A minibinder against holo-[acyl-carrier-protein] synthase

The surface this binder covers is the face of a beta sheet on holo-[acyl-carrier-protein] synthase from Paenibacillaceae, mostly nonpolar side chains with charged ones around the rim. The binder is helical and 63 residues long. All structures and binding effects here are computational predictions, with no experimental measurements behind them.

Target: MIIGIGLDVVEMERMARLLAGDTGRKFAERVLTAAELVHYAGMQPRRAVEFAAGRFAAKEAVVKAFGCGIGATVGFRDIELLPDPSGRPMCRLGADAWERLGLPEAGHSIHVAITHERKLAAATAIVETVNAG

Starting binder: QSEYADRIFRRIYEKLKETGATPRALLLAGEAAFLIVAQKPDEPDESDFEYAEKLFKELEEKQ

Folding the sequences together gives this model.
């Protein structure tokens, strides 16, 4: 059963400005998990901006699907999107975030897609309950 | 633009949830909503919603 949906759109130029300059590293560290930062650090500048924009949009979409915003219940670093073997982003939520949401991890699936068009990044998130669990 | 894409997406979702939409179909609906806004940053009107539904069905058929 679908219990929530979310969508978010981010301008890559705005993301590029946020990542530029002395405070950009701190911004990236606020948004990305340690594992995501490993991917980010190895990328060329253009790819790094696209990666960060996509992850930012995806994390915003995920919290919208849960019916909240980025904050004390679910923070940016509570949400991790790493590629699976096929290259699709796989979303995981930290155990503490599941607890704060009051939802069991075992009964839920999070589906995410990230798309780029023109100078925008977008992400869609779907949260469903899984009865076969 | 995010607000406009979200409005289109949720309108498609409201139609689809009565038919038992899958997560895959809903991800396609979100993509359709985004593509409309990427081409036209203005506030959406009824023709934008109708076009988004057409685009979603075209994307779904390619699956």
């Amino acid at each position: 059963m679908i219990i929530g949906i979310g969508l978010d759109v981010v301008e890559m130029e705005r993301m590029a400005r946020l990542l530029a300059g002395d405070t950009g590293r701190k911004f990236a560290e606020r948004v990305l998990t340690a594992a995501e930062l490993v991917h980010y650090a190895g990328m060329q500048p253009r790819r790094a901006v696209e990666f960060a924009a996509g992850r930012f949009a995806a994390k915003e979409a995920v919290v919208k699907a849960f019916g909240c915003g980025i904050g004390a219940t679910v923070g940016f670093r509570d949400i991790e999107l790493l590629p699976d073997p096929s290259g699709r982003p796989m979303c995981r939520l930290g155990a503490d975030a599941w607890e704060r949401l009051g939802l069991p991890e075992a009964g839920h699936s999070i589906h995410v897609a990230i798309t780029h068009e023109r100078k925008l990044a977008a992400a869609t998130a779907i949260v469903e309950t899984v009865n076969a669990g | 633009q995010s607000e406009y894409a979200d409005r289109i997406f949720r309108r498609i979702y409201e139609k689809l949830k009565e038919t038992g939409a899958t997560p895959r179909a809903l991800l396609l609906a979100g993509e359709a909503a985004f593509l409309i806004v990427a081409q036209k940053p203005d506030e959406p009107d009824e023709s934008d919603f109708e076009y988004a539904e057409k685009l979603f069905k075209e994307l779904e058929e390619k699956q």

The binder's first helix runs along the target strand from I5 to V9, while its second crosses the strands bearing target H111 to E117 and L120 to I126. Each variant is made from the baseline, the best design so far, and compared with it.

Relative to the baseline, the binder carrying S2I+Y13W+P23L shows a large predicted loss of affinity. Binder S2 had hydrogen-bonded to target D8 and the V9 backbone, Y13 lay against target I2 and I5, and P23 against target I2, H111 and I126. The variant has no reliable pose. Losing the serine hydroxyl or crowding the other two sites could each be responsible.

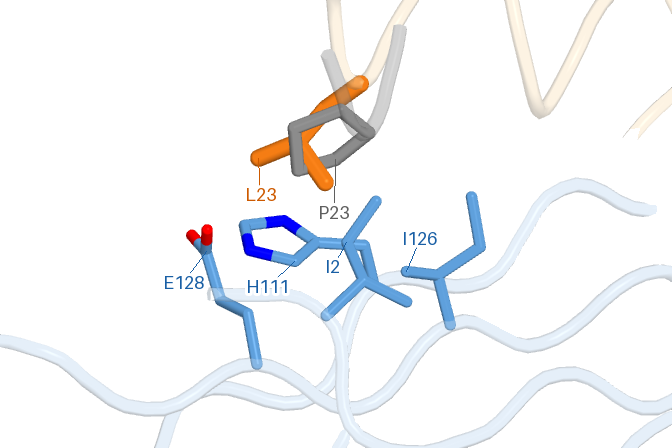
P23L near target I2, H111 and I126, with the old side chain gray, the new one orange and target residues blue. Each close-up shows one of several predicted models, with close polar atoms joined by dashes; the text follows the consensus of the predictions, so the two can differ.

The A5F+F9S+A38W change is predicted to hurt binding badly, and the model cannot place the binder with confidence. Binder F9 had covered target I5, G6, L7 and T124. Since glycine leaves room for a ring to approach the strand, serine probably leaves a gap there, though the two new aromatics replacing small alanines may also interfere.

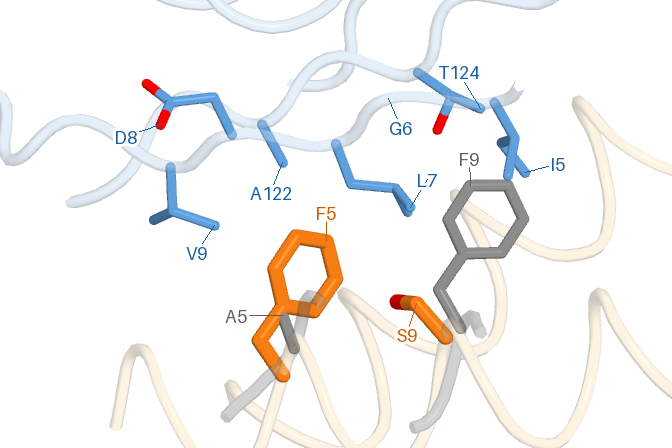
F9S and A5F with target I5, G6, L7, V9 and T124.

P23A+A38V is computed to be about neutral for binding. Binder A23 keeps target H111 and I126 but lets go of I2. V38 adds target R118 to the existing E117 contact, while binder L35 loses E117. Small nonpolar side chains seem acceptable at both sites, unless opposing effects cancel. The baseline stays.

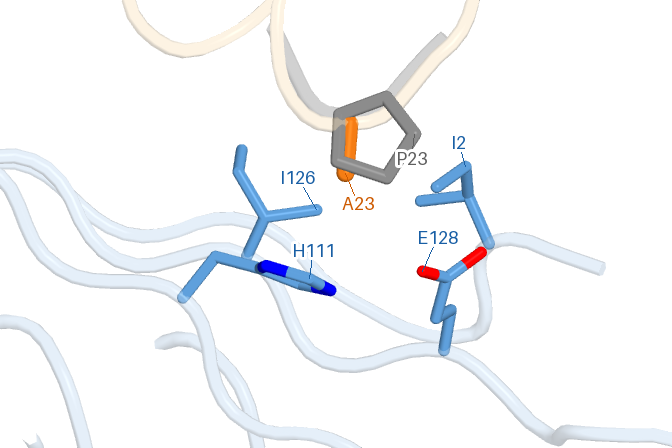
P23A with target I2, H111, I126 and E128.

With G30N+F34L, the binder is expected to hold the target far more loosely. Binder F34 had spread across target V9, T115, H116, E117, L120 and A122, and G30 just grazed target L7 and T124. No dependable pose remains. Leucine may underfill the ring's site, and asparagine may intrude where glycine lets the helix lie close.

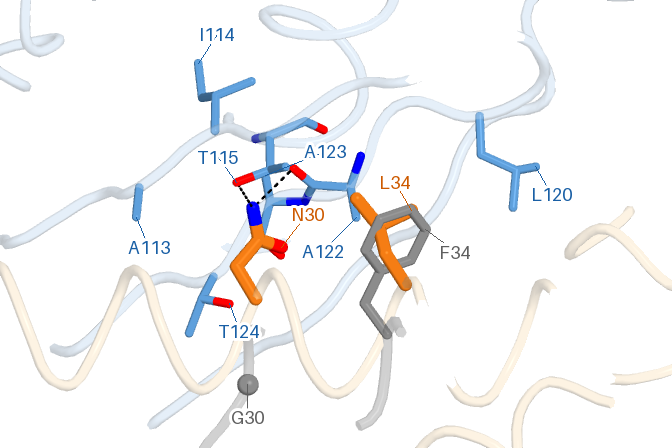
F34L and G30N with target A113, T115, L120, A122 and T124.

If S2L+P23F is tested, it should come out behind the baseline. Binder L2 touches target L7 and D8 but cannot make the serine's hydrogen bonds, and F23 keeps target H111 and I126 without I2. Binder F34 gains target L7 and A123, but binder F9 loses target G6 and T124, and R10 its hydrogen bond to the target I5 backbone. The first helix appears to be less well seated.

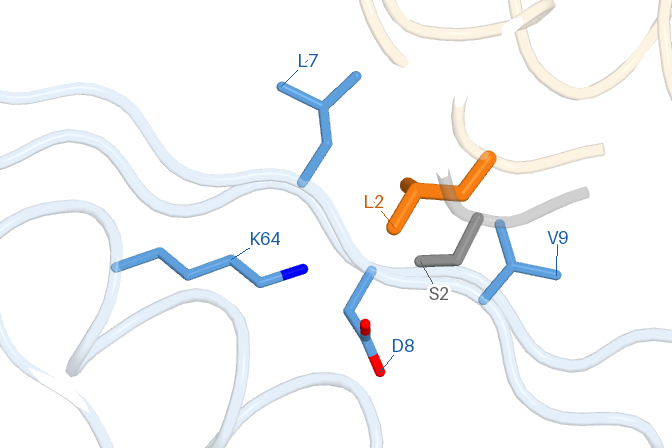
S2L with target L7, D8, V9 and K64.

Carrying D6V+F9N+L26W, the binder is modelled to bind much worse than the baseline, with no trustworthy pose. Binder D6 had only brushed target L7, but F9 and L26 supplied real nonpolar packing, the latter on target I2 and I126. Asparagine is a poor chemical match for the ring's site, and tryptophan may be too big for the leucine's.

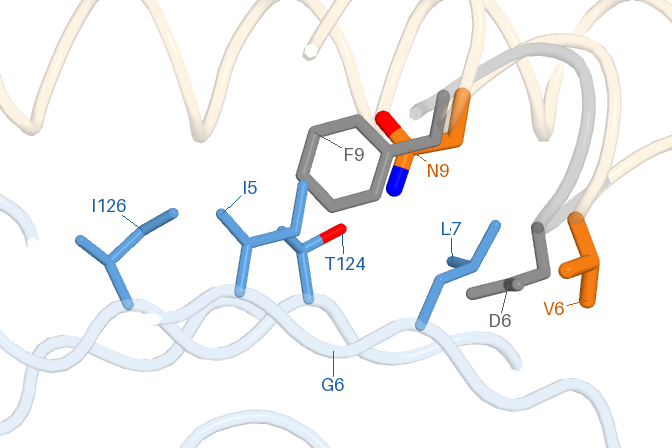
F9N and D6V with target I5, G6, L7 and T124.

Against the baseline, Y13E+F34L shows a steep drop in predicted affinity, and its placement is uncertain. Glutamate puts a charge where the binder's tyrosine covered target I2 and I5. F34L has now appeared in two heavy losses, which makes it suspect, although each time its companion could have done the damage.

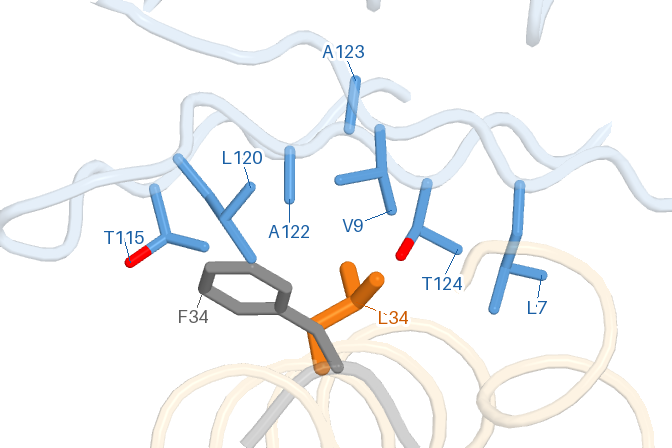
F34L with target V9, T115, L120 and A122.

The S2Y+A38W change is expected to hurt binding. Binder Y2 touches target L7 and D8 and hydrogen-bonds to K64, giving up the serine's bonds to target D8 and V9. W38 extends beyond target E117 to T115, L120 and A122. Meanwhile, binder Q1, F9 and L35 lose target L120, G6 and E117, respectively. Larger side chains find new partners, apparently at the expense of the existing fit.

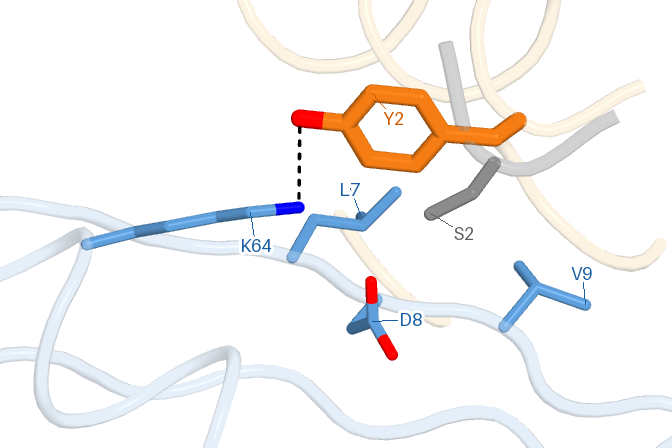
S2Y with target L7, D8, V9 and K64.

F9L+L35N+A38N is a large computed loss for binding, with no convincing pose. Binder L35 and A38 had both rested against target E117, and both become polar. Leucine keeps binder position 9 hydrophobic but lacks the flat ring that covered target I5 to L7. Shape may matter there, though the asparagines confound that reading.

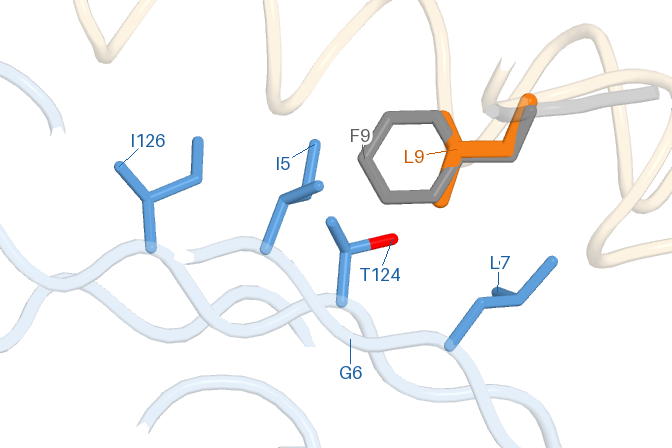
F9L with target I5, G6, L7 and T124.

With F34A+A38E, the predicted grip on the target is looser. Binder A34 barely reaches target A122, leaving the rest of the phenylalanine's site uncovered. E38 touches target E117 and L120 and hydrogen-bonds to the K119 backbone, and binder E31 picks up target T115. Binder Q1, S2 and P23 also shed contacts. The additions probably cannot repay the missing ring, and an acid beside target E117 may carry its own cost.

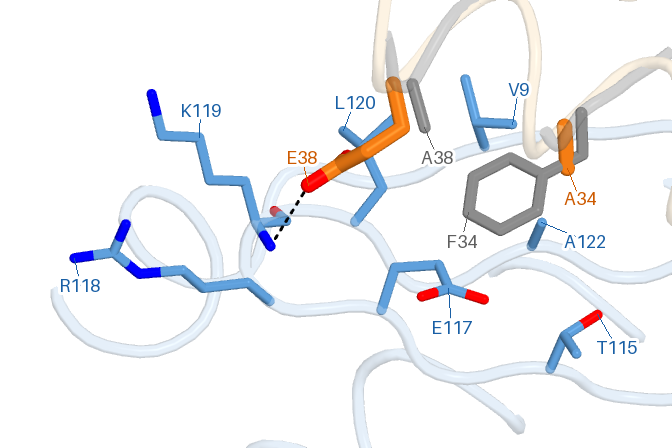
F34A and A38E with target V9, T115, E117, K119, L120 and A122.

Put to the test, F34M+Q39Y should fall behind the baseline. Binder M34 retains only target E117 and A122 from the ring's partners. Y39, replacing a glutamine that skimmed target R118, lies against R118 and E117 and hydrogen-bonds to the latter. That rim contact seems not to compensate for thinner coverage of the sheet.

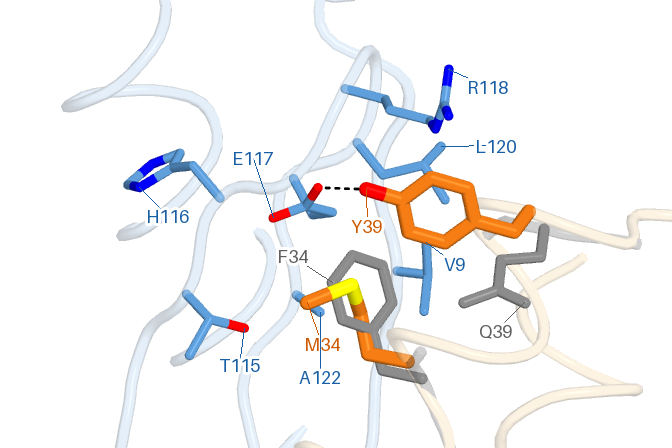
F34M and Q39Y with target T115, E117, R118, L120 and A122.

Carrying A33F+F34W, the binder is predicted to bind far worse than the baseline and has no well-defined pose. Binder A33 had only just reached target L7, and F34 already filled a broad site. Two enlarged neighbours may simply hold the helix off the sheet, so keeping position 34 aromatic is no guarantee of a fit.

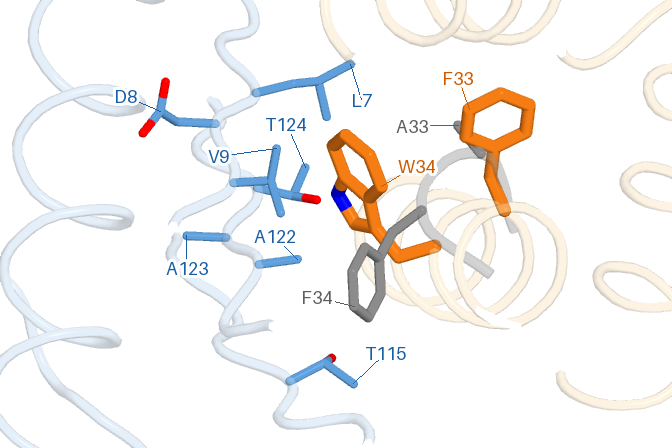
F34W and A33F with target L7, V9, T115, A122 and T124.

Compared with the baseline, the binder carrying D6E+S47A shows a gain in predicted affinity. Binder D6 hardly touched target L7, whereas E6, a methylene longer, forms a salt bridge with target K64. Position 47, on the binder's third helix, has no persistent target contact before or after. The salt bridge is the natural explanation, although D6E is not tested alone. Both replacements enter the baseline.

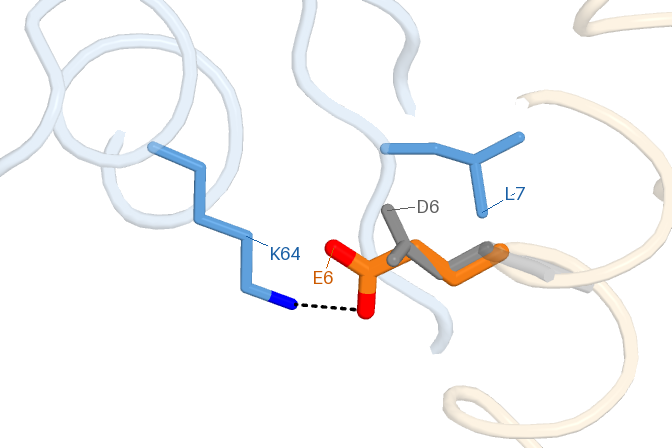
D6E with target L7 and K64.

The L27D+E31D change is computed to hurt binding severely, leaving no credible pose. Binder L27 had nestled among target H111, V112, A113, T124 and I126, while E31 lightly touched target T115 and T124. Burying a carboxylate in the leucine's place is likely to be costly, and aspartate is also a poorer helix former than either residue it replaces.

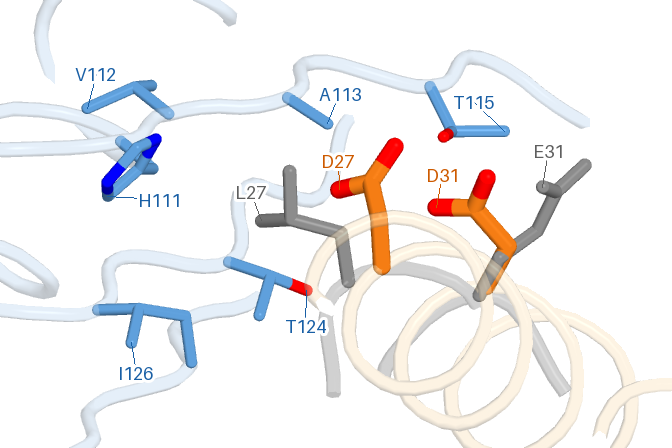
L27D and E31D, laid onto the baseline's pose, with target H111, A113, T115, T124 and I126.

A21P+P23A is a predicted gain for binding, and both replacements are carried forward. Binder A23 keeps target H111 and I126 while dropping the proline's contacts with target I2 and E128. Binder P21 only grazes target I2, as the alanine did. The contacts do not explain the gain. Proline might stiffen the loop before the second helix, but P23A was neutral in different company, and neither replacement is isolated.

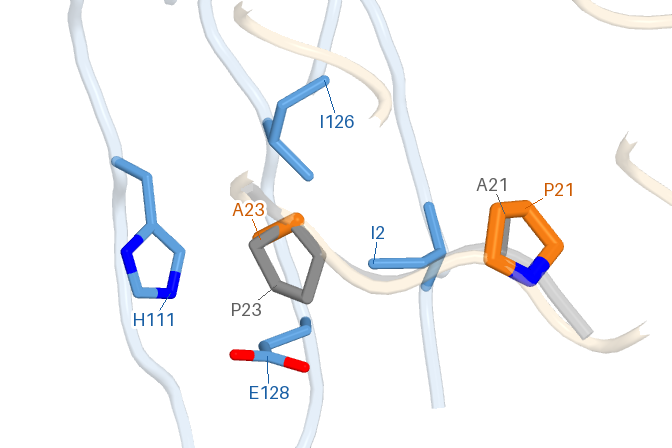
P23A and A21P with target I2, H111, I126 and E128.

With Y13W+G30K+Q39Y, the binder is expected to bind much more loosely, and no pose can be trusted. In this baseline, binder Y13 rests on target I5 and Q39 makes no lasting contact. Lysine brings length and charge to the spot where binder G30 sits by target L7 and T124. As with asparagine, lack of room is plausible, though Y13W also featured in an earlier large loss.

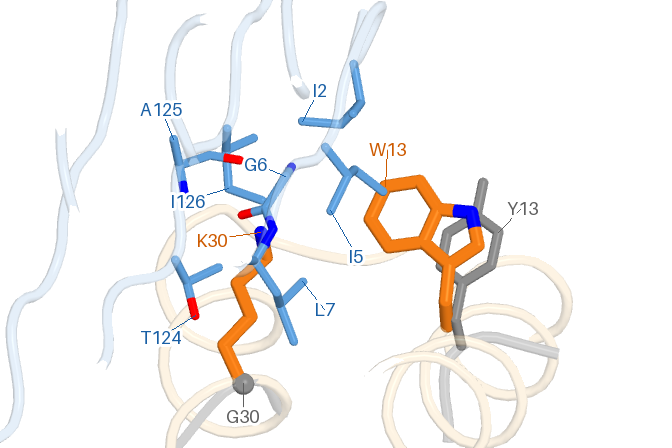
G30K and Y13W, laid onto the baseline's pose, with target I2, I5, L7 and T124.

If I12L+E18G+E61A is tested, it should come out ahead of the baseline. None of these binder positions touches the target consistently, before or after, so the contacts offer no explanation. An effect on the binder's own fold or overall charge is possible. All three are kept.

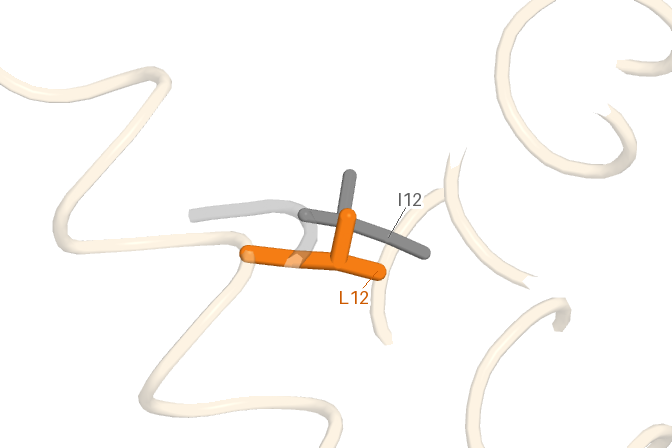
I12L, with no target residue close enough to be drawn.

That last variant is the best of the run. It carries D6E+I12L+E18G+A21P+P23A+S47A+E61A, has a confidently modelled interface, and is predicted to bind far better than the starting design.

Final binder: QSEYAERIFRRLYEKLKGTGPTARALLLAGEAAFLIVAQKPDEPDEADFEYAEKLFKELEAKQ

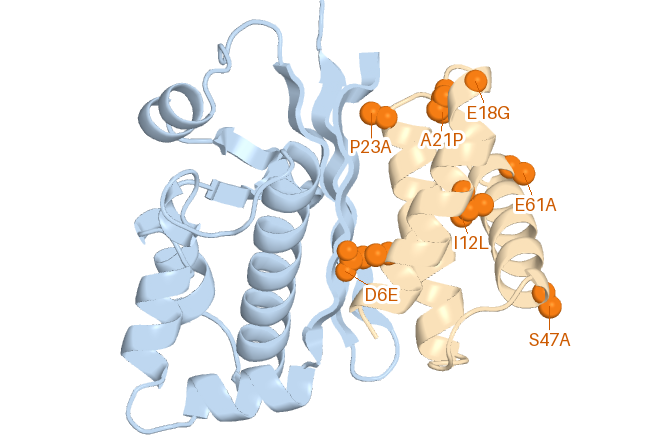
The final complex, with the target pale blue, the binder pale orange and side chains that differ from the start as orange spheres.

For this target, the predictions favor a close nonpolar fit across the sheet: binder F9 over target I5 to L7, F34 between target V9, T115, L120 and A122, and L27 among target H111, A113, T124 and I126. Binder Y13 and L26 cover the end near target I2. Every variant altering one of these lost predicted affinity, although replacements always came in groups, so individual roles remain inferences.

Around that core, they favor short or well-placed polar groups: binder S2 hydrogen-bonding to target D8 and the V9 backbone, R10 to the target I5 backbone, and E6 pairing with target K64 despite the like charge of target D8 nearby. Binder position 30 appears to need glycine, and positions 23 and 38 suit small nonpolar residues. They disfavor burying charge on the sheet, exchanging either interface phenylalanine, and adding bulk for new rim contacts at the cost of the existing packing.